Side-chain swaps in a minibinder against a Fodinicola Dabb family protein

The target is a Dabb family protein from Fodinicola.

Target sequence: MIMHVVTFTWRPDASEDQIRALTKELATLPSKIPALRSYHFGPDLRLRDGNADFAVAAVVDDADGVRGYLEHPAHVELVKNFVQPIVAGRNAVQMAIAD

Starting binder: MSMDEIIEELKKLRASVLALLEKARKSKKDLKKLQKEAEKYMRKAEDLIKELEKEAEELLESGEVSEEEIILKLAEGKFAKDMAKRAIVMLMKI

Predicted starting complex, target first:
């Protein structure tokens, strides 16, 4: 299986309400996106200095599952409406994990 | 101060720094003064985080509050400080 991991850093003016709205919308994606085997997300706990602000971890079956997640209309609209207004930086990795 | 009071002070500090950044974006007339004020806010934010960590340690030792709740409160305060720091960095680059 593949885990698609994204980290975000926010613009300095990103509000708590905007981050909560994003979190609420992310919670709707598992029911809309068949490719998702598991889905986890949330703000960083600040246990170390230098961490990103927020993470999303999506588990899919294979590379087609990564495309089926990232290109799904619900995901595309979520990124446009809830991520783009507040994001300053993004890093991503897609890693192999045990089945 | 309690953890909640310190967190609120950090949020007020963040709002103040954002206002300085906005003022500097509109006009460079007072830029060096605004940058000096931002440095003062940076030092205050660092002191508030030290106090927040001290209060968190005391609460952990008392056992009156769950470790999970303390971690989340620390995260809330540290996030406000990190966002203020980003705004200060942007202001210093103007």
């Amino acid at each position: 299986m593949i885990m698609h991991v994204v980290t975000f850093t926010w613009r300095p003016d990103a509000s708590e309400d905007q981050i909560r709205a994003l979190t609420k919308e992310l919670a709707t994606l598992p029911s809309k996106i068949p490719a998702l085997r598991s889905y986890h997300f949330g703000p960083d706990l600040r246990l170390r200095d230098g961490n990103a602000d927020f993470a999303v971890a999506a588990v899919v079956d294979d590379a087609d599952g990564v495309r089926g997640y990232l290109e799904h209309p619900a995901h595309v609209e979520l990124v446009k409406n809830f991520v783009q207004p507040i994001v300053a930086g993004r890093n991503a990795v897609q890693m192999a994990i045990a089945d | 101060m309690s953890m909640d009071e310190i967190i609120e002070e950090l949020k007020k500090l963040r709002a103040s720094v954002l206002a300085l950044l906005e003022k500097a974006r509109k006009s460079k007339k007072d830029l060096k003064k605004l940058q000096k004020e931002a440095e003062k806010y940076m030092r205050k934010a660092e002191d508030l985080i030290k106090e927040l960590e001290k209060e968190a340690e005391e609460l952990l030792e008392s056992g009156e509050v769950s470790e999970e709740e303390i971690i989340l409160k620390l995260a809330e305060g540290k996030f406000a400080k990190d966002m203020a720091k980003r705004a200060i960095v942007m202001l210093m680059k103007i």

All structures and binding outcomes here are computed predictions, and none has been measured in an experiment.

1. In the starting binder, our first baseline, A75 on helix 3 rests against the target's L45 and R46, while A80 has no steady contact. Would A75Q with A80R compromise the binder's hold? Result: Yes, a large loss is predicted. Q75 adds a hydrogen bond to the target's D44 backbone, and R80 forms a salt bridge with its E16. These seemingly favorable contacts do not explain the drop.

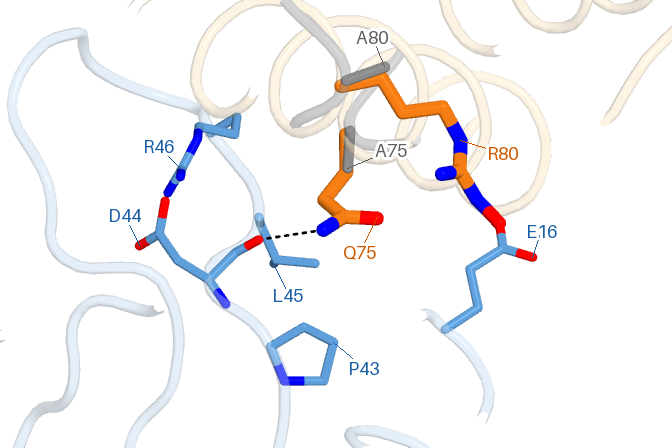
A75Q and A80R near target E16, D44, L45 and R46, with old side chains gray, new ones orange and target residues blue. Throughout, dashed lines are the polar contacts of just the one model drawn; the text goes by what most predictions agree on, which may be fewer bonds.

2. Imagine A75Q, at the same spot beside the target's L45 and R46, paired with K44E on helix 2, where the lysine has no steady contact. How would affinity compare? Result: It is predicted to be roughly unchanged. Q75 keeps both neighbors and bonds to the target's D44 backbone, while E44 stays off the interface. An added hydrogen bond need not bring a gain.

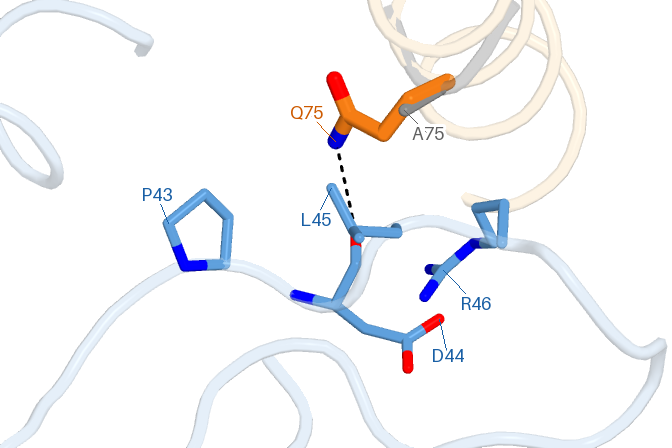
A75Q beside target P43, D44, L45 and R46.

3. Binder R14, on helix 1, hydrogen-bonds to the backbone of target P12 and A14, and M83, on helix 3, lies against target W10 and P12. Does R14Q with M83W hurt or help? Result: It hurts badly in the prediction. Q14 loses both bonds, W83 touches target I19 instead, and binder F79 leaves target W10 and I19. Tryptophan may be too bulky here, though neither swap is tested alone.

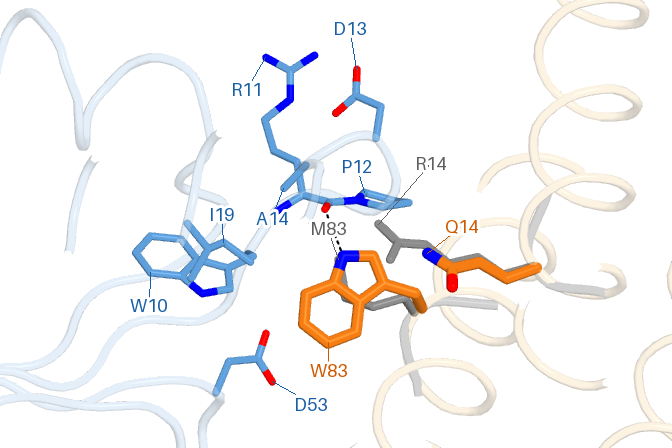
R14Q and M83W around target W10, P12, A14 and I19.

4. Binder L18, on helix 1, covers target P12 and D13, and A87, on helix 3, also meets P12. Suppose L18V and A87S were introduced: what would happen? Result: Binding is predicted to weaken. Both new residues only graze the proline. Shorter valine and more polar serine probably give its nonpolar ring poorer cover.

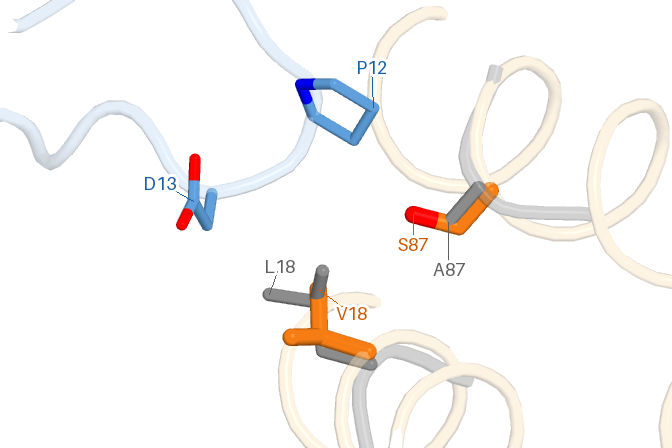
L18V and A87S beside target P12 and D13.

5. Are R14W and M83F worth making, given that the arginine bonds to the target's P12 and A14 backbone and the methionine contacts its W10 and P12? Result: Not for binding, as no change is expected. W14 keeps the bond to P12, and F83 retains both partners while reaching target I19. Binder F79 shifts toward target P43, D44 and R46. Phenylalanine seems able to do the methionine's nonpolar job.

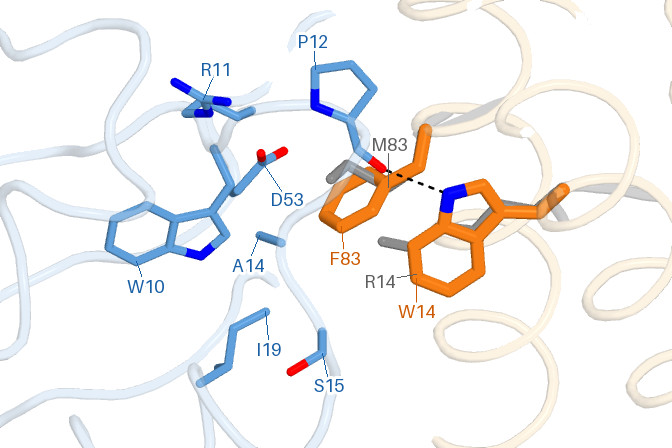
R14W and M83F near target W10, P12, A14 and I19.

6. Is L18W with A75G likely to hurt, where the leucine meets target P12 and D13 and the alanine meets target L45 and R46? Result: Yes, the predicted damage is large. W18 keeps both contacts, but G75 scarcely reaches its neighbors. Glycine removes a packing methyl group and tends to loosen helices, which may contribute alongside tryptophan's bulk.

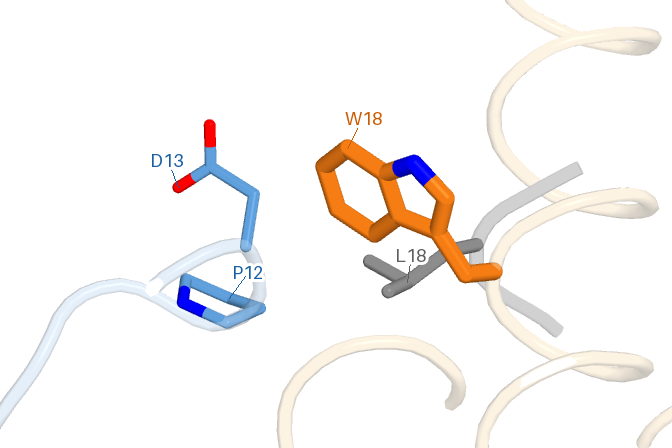
L18W against target P12 and D13.

7. Binder E64 and V65 sit in a loop with no steady target contact. Would E64K with V65M compromise the hold? Result: Unlikely; the modelled hold stays about the same. Neither new residue engages the target, so even a charge reversal here seems to matter little.

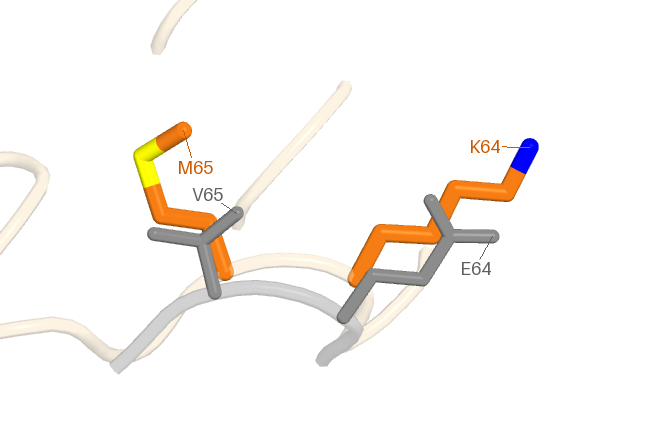
E64K and V65M, with no target residue close enough to draw.

8. Binder K11, on helix 1, forms a salt bridge with target E16, and F79, on helix 3, nestles against target W10, I19 and D53. How would a candidate carrying K11N and F79W compare? Result: Its predicted affinity is far lower. Neutral N11 hardly reaches E16, and W79 touches E16 and I19, giving up W10 and D53. The lost charge pair, the larger ring or both could be responsible.

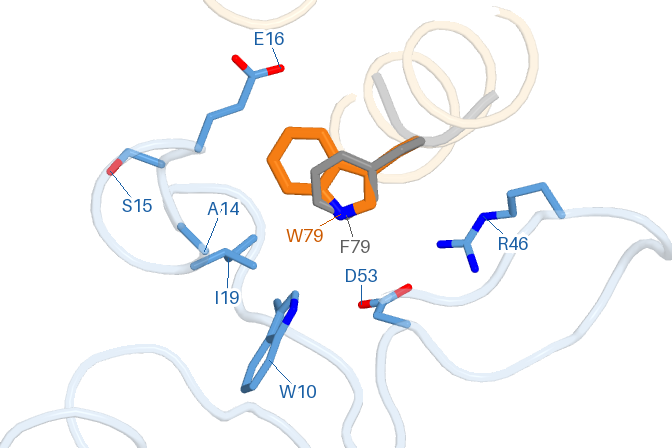
F79W among target W10, E16, I19 and D53.

9. Does L18F with M83P hurt or help, replacing the leucine on target P12 and D13 and the methionine on target W10 and P12? Result: It is predicted to hurt severely. The complex cannot be placed with confidence, so the new contacts are unknown. Proline plausibly disrupts helix 3, but the phenylalanine's share cannot be separated.

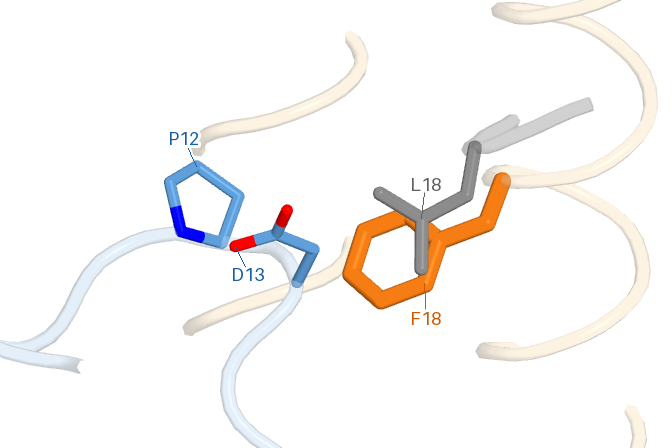
L18F with target P12 and D13.

10. Suppose R14K replaced the arginine bonded to the target's P12 and A14 backbone, and A75Q the alanine beside its L45 and R46. What would happen? Result: Little change is predicted. K14 only brushes its partners, while Q75 again bonds to the target's D44 backbone. The arginine's bonds may be dispensable, or the glutamine may compensate.

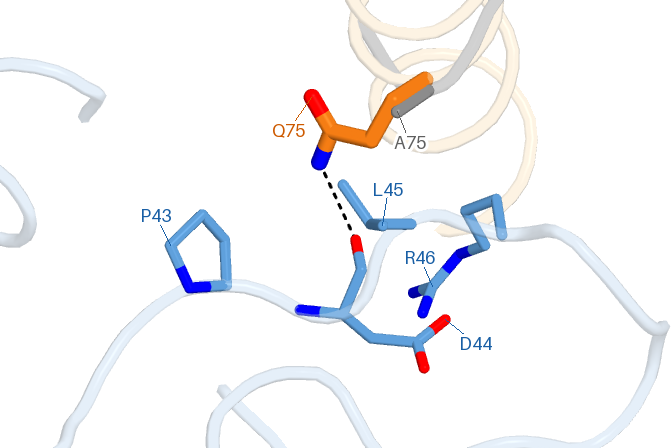
A75Q next to target D44, L45 and R46.

11. On helix 3, I71 leans on target L45, and F79 on target W10, I19 and D53. Is I71T with F79M worth it? Result: No binding gain or loss is expected. T71 makes only faint contact with target L45 and L47, and M79 settles against target R46 and D53. Binder M83 and R86 pick up target A14 and T9 respectively, perhaps offsetting the lost packing.

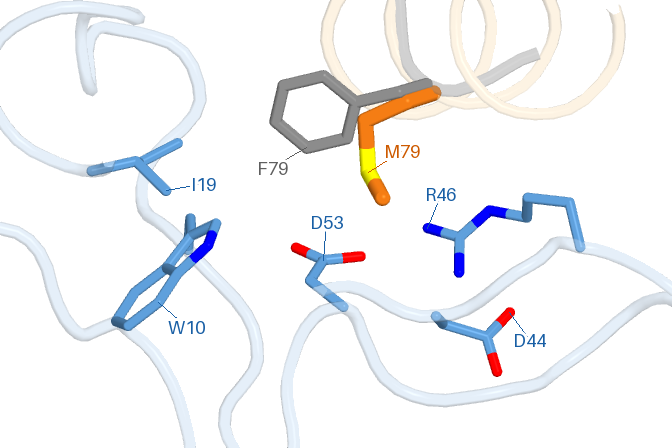
F79M amid target W10, I19, R46 and D53.

12. Would L18I, at the contact with target P12 and D13, and A75N, at the contact with target L45 and R46, hurt the interaction? Result: Yes, heavily, according to the prediction. I18 keeps its partners, but N75 barely meets its own and lacks glutamine's backbone bond. Binder K11 loses its bridge to target E16, and F79 leaves target W10 and D53. Both replacements suit helices less well, which may unsettle the fit.

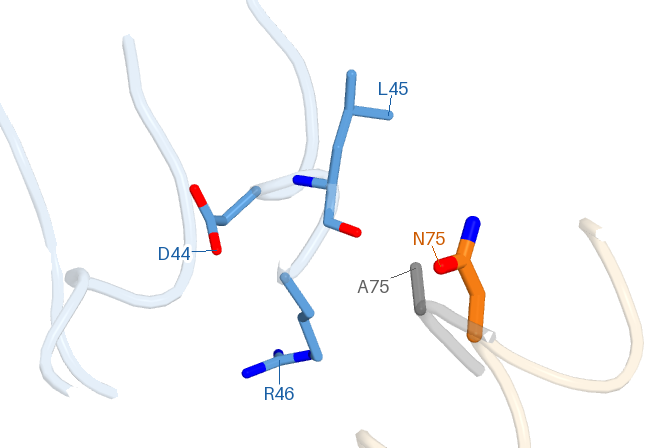
A75N by target D44, L45 and R46.

13. Binder L18 covers target P12 and D13, whereas L72, on helix 3, just skims target L45. Would L18A with L72M compromise the hold? Result: Yes, a weaker hold is predicted. A18 loses steady contact, binder R14 loses its bond to target P12, and M72 remains marginal. Uncovering the proline is the likelier cause.

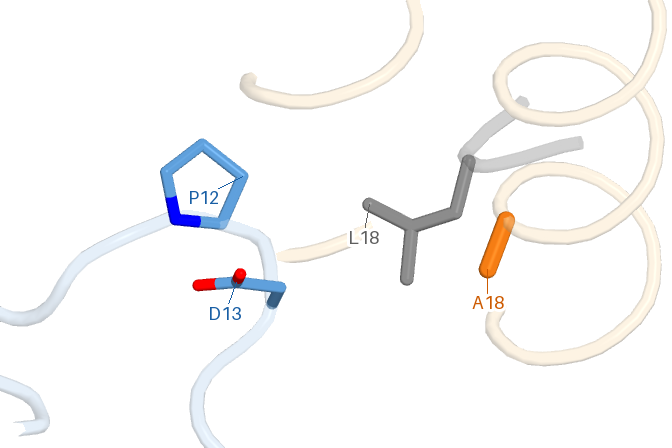
L18A opposite target P12 and D13.

14. Imagine K11S and R14Y, replacing the lysine paired with target E16 and the arginine bonded to the target's P12 and A14 backbone. How would affinity compare? Result: It is predicted to be much lower. Y14 preserves both bonds, but S11 scarcely contacts E16, and binder L18 slips off target P12. Removing two positive charges near the acidic E16 may be costly.

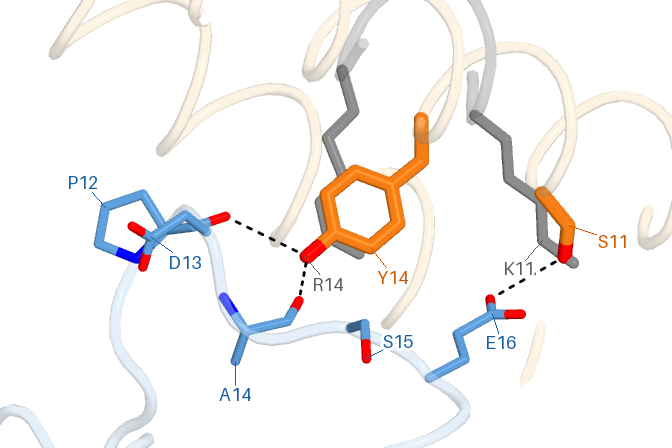
K11S and R14Y along target P12, A14 and E16.

15. On helix 3, A80 has no steady contact and M90 rests on target P12. Does A80R with M90E hurt or help? Result: It helps in the prediction, and this candidate becomes the baseline. Binder R80 and R14 both form salt bridges with target E16, displacing K11, while E90 only grazes P12. Better charge pairing is a plausible reason, but R80 also made its bridge in candidate 1, so it cannot take sole credit.

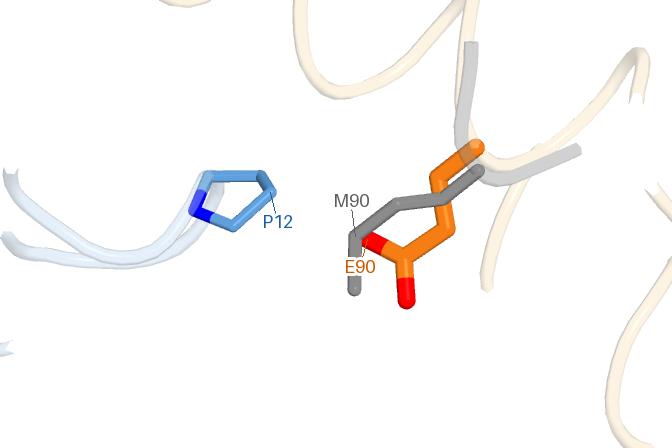
M90E next to target P12.

16. Suppose K44E and A75Q were added to this baseline, changing a lysine away from the interface and the alanine by target L45. What would happen? Result: Predicted binding hardly moves. E44 makes no steady contact, and Q75 touches L45 and bonds to the target's D44 backbone. Q75 and R80 coexist here without a net penalty, leaving candidate 1's loss unexplained.

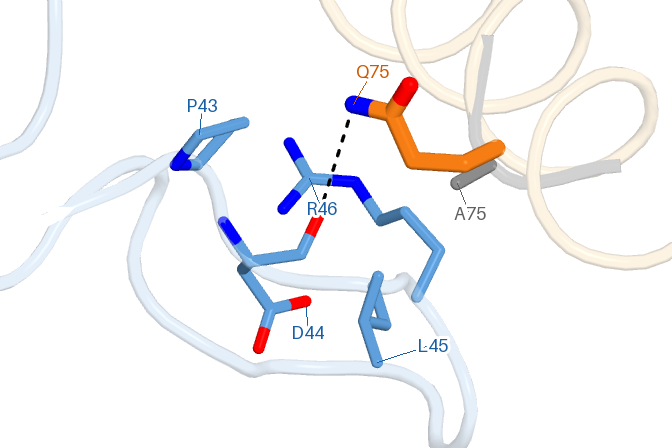
A75Q alongside target D44, L45 and R46.

17. Neither binder K44, on helix 2, nor I88, on helix 3, steadily touches the target. Is K44E with I88L worth it? Result: Probably, yes. A gain is predicted, and both swaps are kept. Neither new residue contacts the target, so any benefit is presumably indirect, perhaps through overall charge or leucine's greater preference for helices.

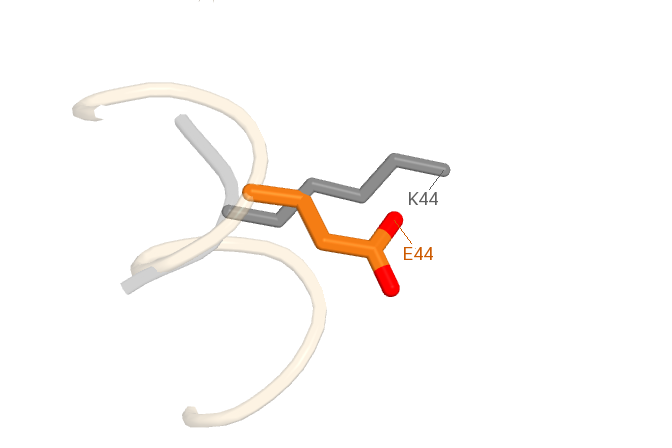
K44E and I88L, with no target residue near enough to show.

Candidate 17 is the best overall, carrying K44E, A80R, I88L and M90E. Its interface is modelled with confidence, and its predicted binding is far better than the starting binder's.

Final binder: MSMDEIIEELKKLRASVLALLEKARKSKKDLKKLQKEAEKYMREAEDLIKELEKEAEELLESGEVSEEEIILKLAEGKFRKDMAKRALVELMKI

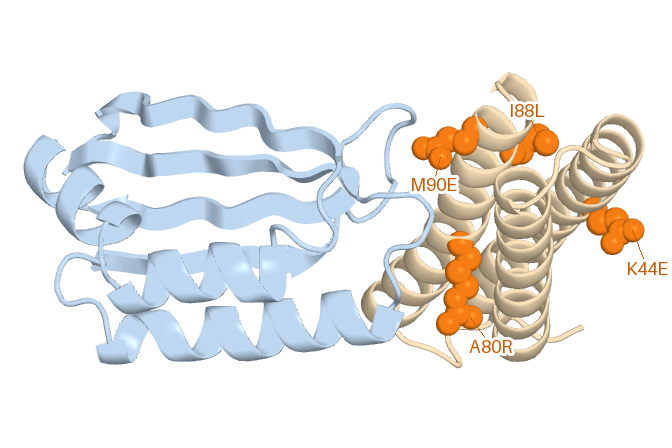
The final complex, with the target pale blue, the binder pale orange and side chains that differ from the start as orange spheres.

What does this target want from a binder? The predictions favor nonpolar cover for its W10, P12 and I19, supplied by binder L18, F79 and M83. Every candidate that replaces L18 fares worse, though always with a second swap. Methionine at 79 and phenylalanine at 83 appear tolerable. Target L45 is met by binder I71 and A75, with glutamine an acceptable alternative at 75.

The predictions also favor complementary charges: binder R14 and R80 at target E16, binder D82 at target R46, and binder R86 at target D53. R14 and R86 bond to the target's loop and strand backbone too, although D82 and R86 are never varied. They argue against leaving target E16 without a positive partner and, with the caution that all swaps come in pairs, against tryptophan at binder positions 79 or 83, proline at 83, and glycine or asparagine at 75.